User: An aspartate on one of this target's helices meets both a tyrosine and an arginine of the starting nanobody. The target is a Polynucleobacter protein annotated as polyketide cyclase / dehydrase and lipid transport.

Target: MRLIKTNIQFQAKFLSLIRVPMIFMSLPVFSQNTQHGVRTFNWIDAMKEMLLRGFHTIHSGSPVFKILFTLMALILSPYSRADQSSSPYDLKVSIDRVGAGFSIEASYIASVSQCEAYTFLTDYEDVRMTPGLIESKVKKREGNKVTIERLIEERVLLFPLRMHSVLEYTEQLNQGLNFVQTKGDSKVYSGSWRLKTGDKGVQVRYQAFLEPNSSVPKGVIEYFMKNNMQKSFENIAQAMDKNRDTLSLACR

Starting nanobody: QVQLVESGGGLVQAGGSLRLSCVVSGSISSNNLMGWYRQAPGKQRELVAAIKYGGKSVYVDSVKGRFTISKDNAKKTVYLQMNSLKPEDTADYFCNLRWWSGTYLEVWGQGTQVTVSS

Co-folded model of the target and the binder:
Amino acid sequence: MRLIKTNIQFQAKFLSLIRVPMIFMSLPVFSQNTQHGVRTFNWIDAMKEMLLRGFHTIHSGSPVFKILFTLMALILSPYSRADQSSSPYDLKVSIDRVGAGFSIEASYIASVSQCEAYTFLTDYEDVRMTPGLIESKVKKREGNKVTIERLIEERVLLFPLRMHSVLEYTEQLNQGLNFVQTKGDSKVYSGSWRLKTGDKGVQVRYQAFLEPNSSVPKGVIEYFMKNNMQKSFENIAQAMDKNRDTLSLACR
Amino acid sequence: QVQLVESGGGLVQAGGSLRLSCVVSGSISSNNLMGWYRQAPGKQRELVAAIKYGGKSVYVDSVKGRFTISKDNAKKTVYLQMNSLKPEDTADYFCNLRWWSGTYLEVWGQGTQVTVSS
Repeated sequence: MRLIKTNIQFQAKFLSLIRVPMIFMSLPVFSQNTQHGVRTFNWIDAMKEMLLRGFHTIHSGSPVFKILFTLMALILSPYSRADQSSSPYDLKVSIDRVGAGFSIEASYIASVSQCEAYTFLTDYEDVRMTPGLIESKVKKREGNKVTIERLIEERVLLFPLRMHSVLEYTEQLNQGLNFVQTKGDSKVYSGSWRLKTGDKGVQVRYQAFLEPNSSVPKGVIEYFMKNNMQKSFENIAQAMDKNRDTLSLACR
Repeated sequence: QVQLVESGGGLVQAGGSLRLSCVVSGSISSNNLMGWYRQAPGKQRELVAAIKYGGKSVYVDSVKGRFTISKDNAKKTVYLQMNSLKPEDTADYFCNLRWWSGTYLEVWGQGTQVTVSS
């Protein structure tokens, strides 16, 4: 979830550095967990188009071309130099290529109860969990199954971009969640959250499979996901920990 | 540069009422959580009430039915209406604001004293 906002911030900075000939092209905002039946936007495809169009405008072998690539690499590298080896939540993030997609695993330890962690994860309409979220609505609930429709809107330089997603969550009270995207921007997005009380607090485990709808090379996608997801999960862990007092009211 | 300024504390007799106000200065996103906390002498700070994005409120059991949290988005102000006050409500009351802006952010007010005499 938080990965989307980090990617949006990167994309905005990138757009400010590349002006010719990308000016006439609308650049939609990428969302990993949002995709509707009409595929109107894929951020990674848009970034590829921007790079290719800028690349074709810049003369091959030109000093300007070398300078532009060097500057782009420097901008990307500093944002990826997050040495998080001393995370207070024992955060571990692993992203691996699997077939046409990615296997994403994350775990962290929070100083909350299992009920408190579950309350945080099932507060589907709380926009604090997903930056850029305009709406997150429970559309229906049938027993332990909950259908969520999300609207994400971001302004990228000159235009607003909207993305929709429909997720179906299957709840296991105080134990975890399964989820699947039934409509949205990804070809496949599904996974689970699992909660287990241990000696140092509650271990929160996230596992997902994501197949993006994009022609961007998988290595580029993987690089950005690794850098962005570390920060996103750290932010989720912090929010869960810092809001324990309001969460505990649901667990009395 | 977000700051919180509380007001409305004071001395009141048991059974009386007070209304606390907390004014937010600076720019914040609409996706925020505002709350009131209190700290009695010799005790740790504890949650009293909070109001979530979208207006849903939560209360600690000891104040349910007596205290009401509300907000005025136009004035960037959160209120705590405290009715049927008891001596055990005597404390310093602190406003808290939490929100997301690329990262998790939190600020506290300076506090306002509430004293309830028996």

How should I read the edits?

Advisor: The structures and binding effects are computed, so treat them as plausible estimates rather than measurements. Each step edits the current lead and is compared with it. Numbering is sequential, not an antibody scheme. Residues above 118 are the target's, and lower ones the binder's unless stated.

User: Tyr53 in CDR2 rests against Val127. What does tyrosine 53 to lysine do?

Advisor: It is predicted to boost binding and gives the current lead. Lys53 finds no stable partner, but the binder shifts: Thr103 hydrogen-bonds to Asn235, and Tyr104 trades Gln238 for Asn243. The benefit seems indirect.

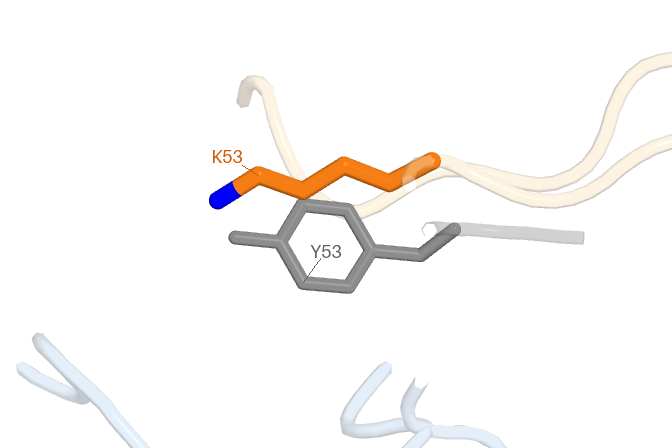
Tyrosine 53 to lysine, with the old binder overlaid on the new pose: old side chains are gray, new ones orange, and target residues, none close enough here, blue. Dashes in these pictures mark polar contacts in a single prediction; the text counts only contacts that most of the models share.

User: In CDR3, Arg98 bonds to Asp245, Asn243 and the Lys242 backbone, while Tyr104 touches Ala239, Lys242 and Asn243. What about arginine 98 to tyrosine with tyrosine 104 to phenylalanine?

Advisor: The pair is predicted to diminish binding sharply, and the binder cannot be placed reliably. Removing Arg98's salt-bridging charge, Tyr104's hydroxyl or both may be responsible.

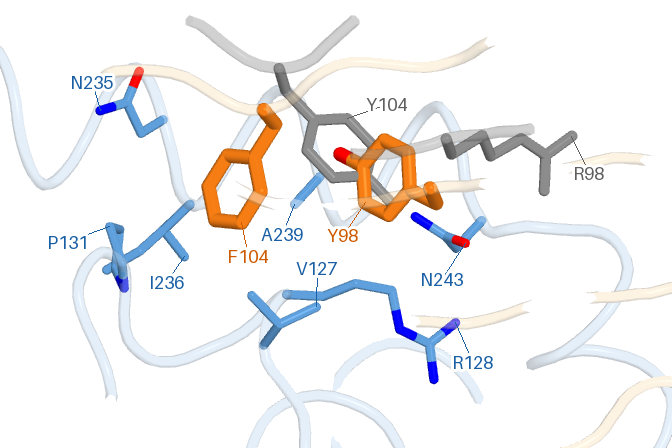
Arginine 98 to tyrosine and tyrosine 104 to phenylalanine, with target Ala239 and Asn243.

User: And threonine 103 to glutamine with tyrosine 104 to tryptophan, replacing the hydrogen-bond partners of Asn235 and Asn243?

Advisor: Predicted binding diminishes greatly. Gln103 has no lasting contact, and Trp104 lies against Arg128 and Ala239 in a shifted pose. New Lys53 contacts with Val127 and Ile134 apparently cannot offset the looser hold on the helix.

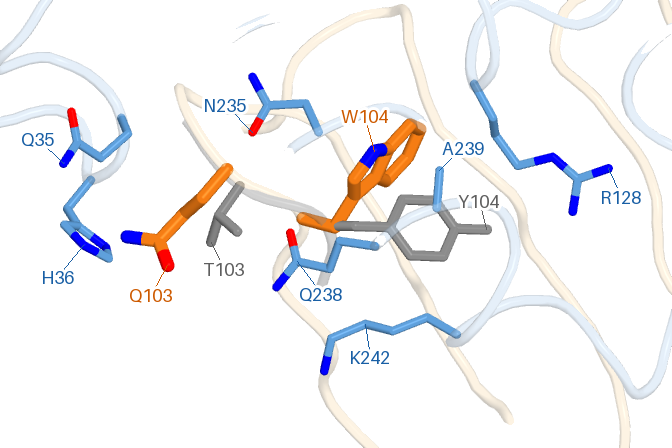
Threonine 103 to glutamine and tyrosine 104 to tryptophan, with target Arg128 and Ala239.

User: Leu33 in CDR1 grazes Arg128, Asn243 and Thr246, and Gly102 in CDR3 grazes Asn235. What of leucine 33 to glycine with glycine 102 to glutamine?

Advisor: They are predicted to diminish binding markedly. Gln102 makes a backbone hydrogen bond with the target's Asn33, but the binder moves, separating Asn31 from Val127, Lys52 from Asp126 and Thr103 from Asn235. Either edit could drive that movement.

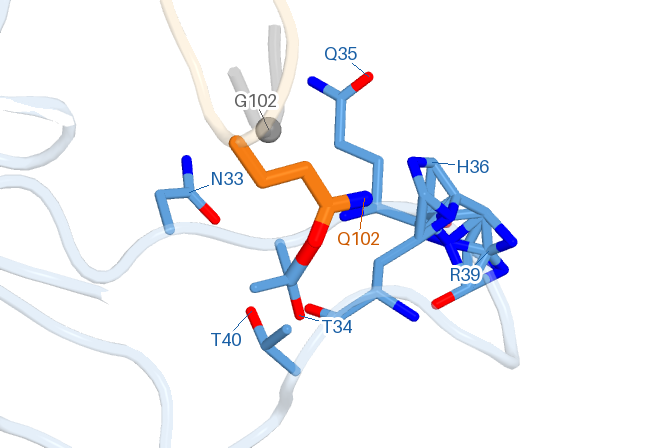
Glycine 102 to glutamine, with target Asn33, Thr34 and Gln35.

User: What if that lightly touching leucine changes alone, leucine 33 to tryptophan?

Advisor: Modelled binding diminishes steeply. Trp33 presses on Thr246, but contacts with Val127, Asn235 and Asn243 are lost elsewhere. The large ring probably nudges the neighbouring loops out of place.

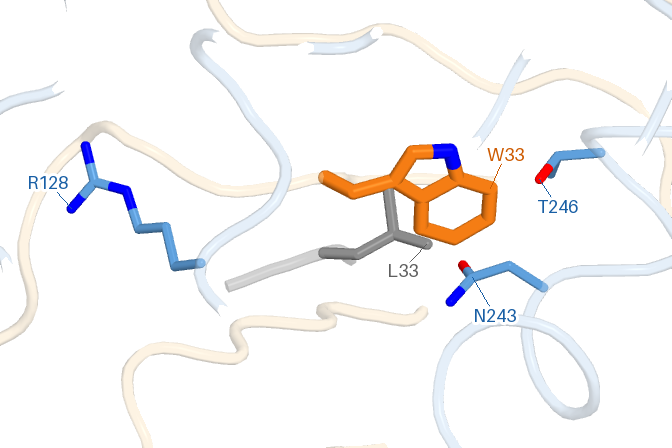
Leucine 33 to tryptophan, with target Arg128, Asn243 and Thr246.

User: Asn31 in CDR1 touches Val127, and Gly102 sits by Asn235. How do asparagine 31 to glutamine and glycine 102 to arginine fare?

Advisor: They are predicted to diminish binding. Gln31 keeps Val127 and Arg102 reaches Pro131, but Trp100 and Thr103 leave Asn235, and Tyr104 loses its Asn243 hydrogen bond. CDR3 may need glycine's flexibility to settle.

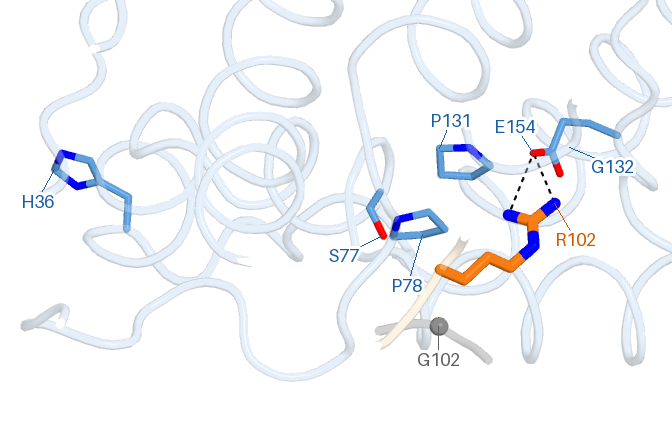
Glycine 102 to arginine, with target Pro131 and Gly132.

User: Val58 in CDR2 touches Leu249, and Glu106 in CDR3 forms a salt bridge with Lys242. What about valine 58 to tyrosine with glutamate 106 to tryptophan?

Advisor: Binding is expected to diminish greatly. Tyr58 covers Thr246 and Leu249, and Trp106 leans on Lys242. Thr246 gains Leu33 and Arg98 but loses framework Leu47. Crowding there, or the missing charge pair, may outweigh the added packing.

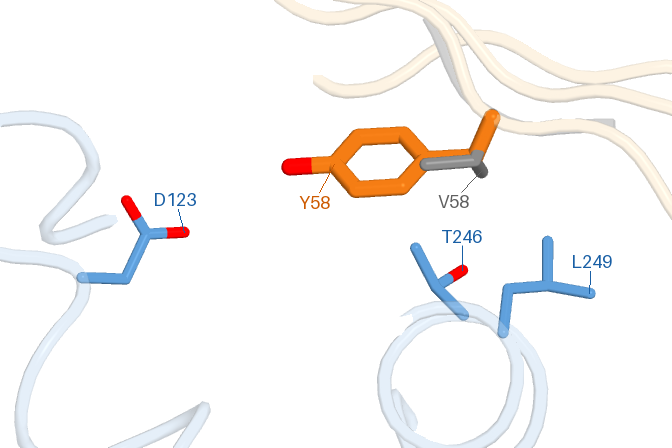
Valine 58 to tyrosine, with target Asp123, Thr246 and Leu249.

User: Trp100 in CDR3 lies against Arg128, Met129 and Asn235 and bonds to Arg128's backbone, while Leu33 skims Arg128. What follows from leucine 33 to arginine with tryptophan 100 to tyrosine?

Advisor: The combination is predicted to diminish binding strongly. Arg33 brings its positive charge near Arg128, which likely repels it. Tyr100 meets Pro131 and Asn235 but gives up Arg128 and Met129, so both edits are suspect.

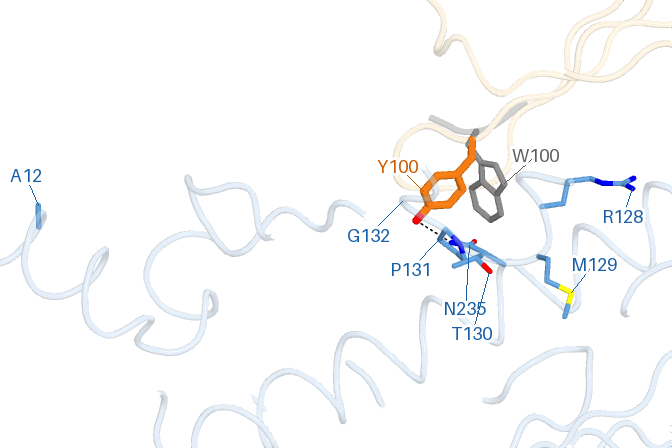
Tryptophan 100 to tyrosine, with target Arg128, Pro131 and Asn235.

User: Back at the partners of Asn235 and Asn243, what about threonine 103 to glutamine with tyrosine 104 to threonine?

Advisor: This step is predicted to diminish binding. Gln103 only brushes Asn235 and Gln238, while Thr104 keeps just Lys242. Threonine seems too short to span the helix surface as tyrosine does.

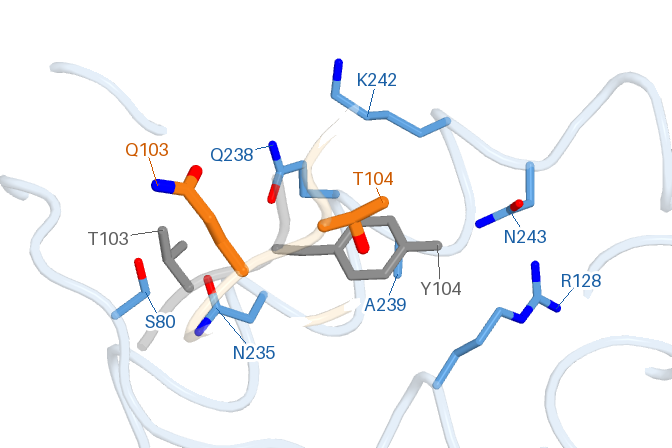
Threonine 103 to glutamine and tyrosine 104 to threonine, with target Asn235 and Lys242.

User: And leucine 33 to threonine with glycine 102 to leucine, at the light contacts with Arg128 and Asn235?

Advisor: Computed binding diminishes sharply. Thr33 hydrogen-bonds to Arg128 and Leu102's backbone to Asn235, yet Thr103 loses its Asn235 bond and Tyr104 its packing against Asn243. The new bonds may come at the price of a poorer overall fit.

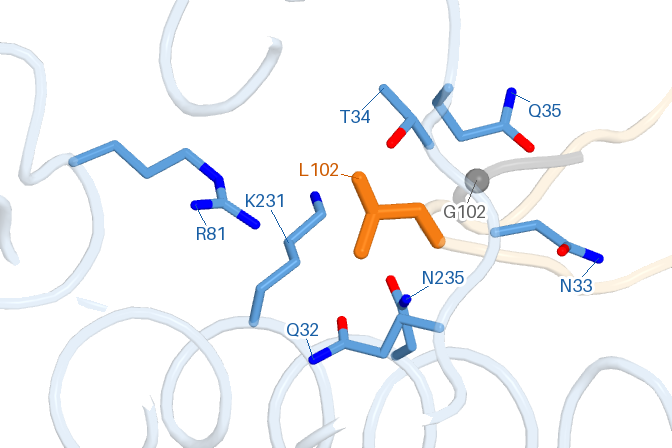
Glycine 102 to leucine, with target Lys231 and Asn235.

User: In CDR2, Ala50 scarcely reaches Thr246, and Gly54 has no regular partner. What do alanine 50 to phenylalanine and glycine 54 to serine do?

Advisor: They are predicted to boost binding, and both join Lys53 in the current lead. Phe50 covers Thr246 and Leu249, while Ser54 bonds to Asp126 through backbone and side chain. Lys53 gains the Ile134 backbone and Val60 takes over Leu249 from Val58, though Lys52 loses its Asp126 salt bridge. A ring on nonpolar surface and a hydroxyl beside a carboxylate could each help.

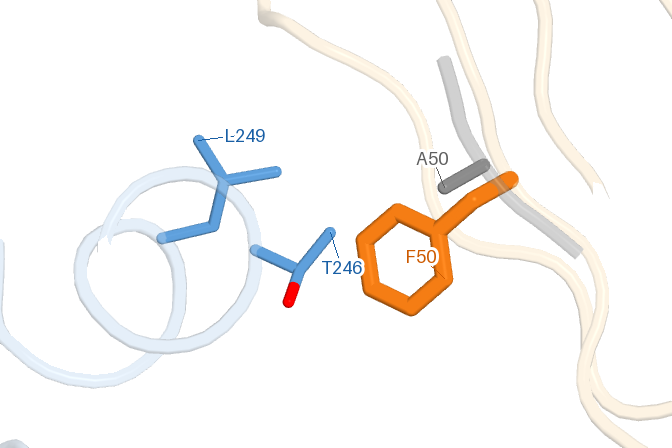
Alanine 50 to phenylalanine, with target Thr246 and Leu249.

User: Tyr59 in CDR2 brushes Leu249, and Thr103 bonds to Asn235. What about tyrosine 59 to lysine with threonine 103 to glycine?

Advisor: Predicted binding gets a boost, so the current lead takes both. Lys59 has no settled contact and Gly103 only grazes Asn235, but Asn31 bonds to the Thr130 backbone and joins Lys53 against Leu133. The edited residues' own contacts don't explain the gain, and Thr103's hydrogen bond appears dispensable.

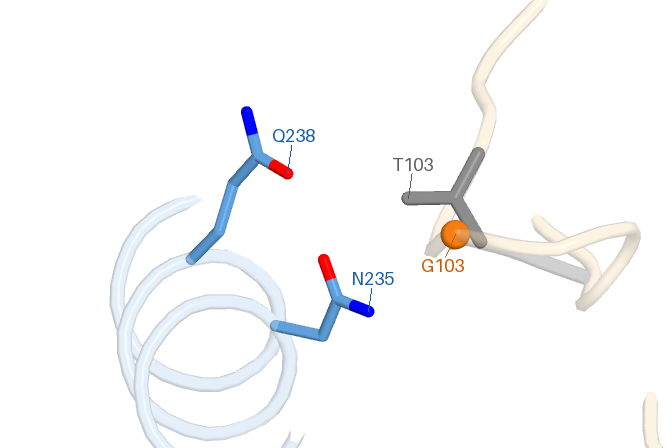
Threonine 103 to glycine, with target Asn235 and Gln238.

User: Ser30 in CDR1 bonds to the Leu133 backbone, and Tyr104 still spans Ala239, Lys242 and Asn243. How about serine 30 to arginine with tyrosine 104 to alanine?

Advisor: Together they are predicted to diminish binding greatly. Arg30 merely skims Leu133 and Ile134, and Lys53 loses both. Ala104 hardly reaches Met129, Gln238 and Lys242. The hold on loop and helix probably loosens together.

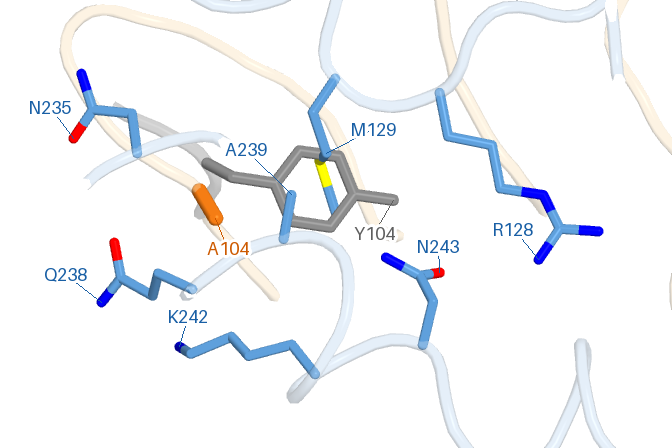
Tyrosine 104 to alanine, with target Ala239, Lys242 and Asn243.

User: Lys53 now contacts Asp126, Leu133 and Ile134, while Glu106 just reaches Lys242. What of lysine 53 to phenylalanine with glutamate 106 to glutamine?

Advisor: Modelled binding diminishes severely, with no trustworthy pose from which to read contacts. Since lysine also outperforms tyrosine, position 53 may disfavor rings, though the lost charge at 106 could matter too.

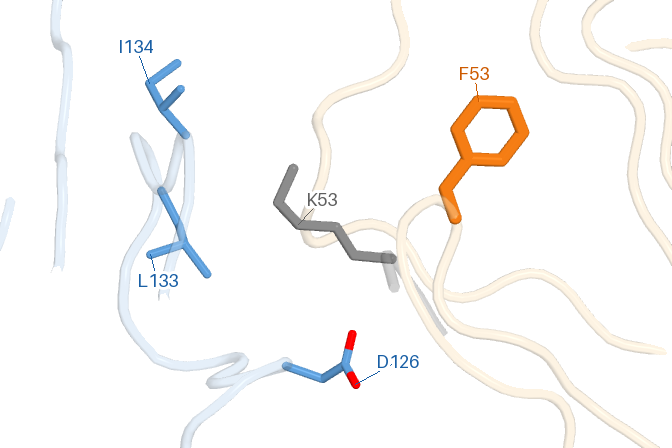
Lysine 53 to phenylalanine, overlaid on the earlier pose, with target Asp126, Leu133 and Ile134.

User: Which design comes out best?

Advisor: The current lead, carrying Phe50, Lys53, Ser54, Lys59 and Gly103. Together these edits are predicted to boost binding greatly over the start, with a confidently modelled interface.

Final nanobody: QVQLVESGGGLVQAGGSLRLSCVVSGSISSNNLMGWYRQAPGKQRELVAFIKKSGKSVKVDSVKGRFTISKDNAKKTVYLQMNSLKPEDTADYFCNLRWWSGGYLEVWGQGTQVTVSS

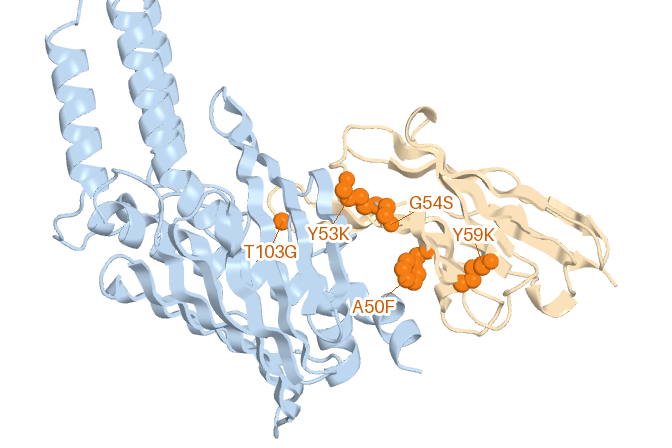
The final complex, target pale blue and binder pale orange, with side chains that differ from the start as orange spheres.

User: What does this target want from a binder?

Advisor: The predictions favor holding its helix and loop together. On the helix, they favor a positive Arg98 and a hydrogen-bonding Tyr37 at Asp245, tyrosine's ring and hydroxyl at 104, and nonpolar Leu47, Phe50, Val58 and Val60 around Leu249. Trp100's broad ring bridges helix and loop. Along the loop, they favor small polar Ser30, Asn31 and Ser54 for hydrogen bonds, Lys52 opposite Asp123, and a flexible Lys53 reaching Ile134. Glycine appears to suit 102 and 103.

They disfavor tryptophan at 33. Less certainly, because those edits come in pairs, they also disfavor positive charge beside Arg128, side chains at 102, and replacing Arg98, Trp100, Tyr104 or Glu106. Rings at 53 look best avoided too, as do new contacts that displace the hold on the helix.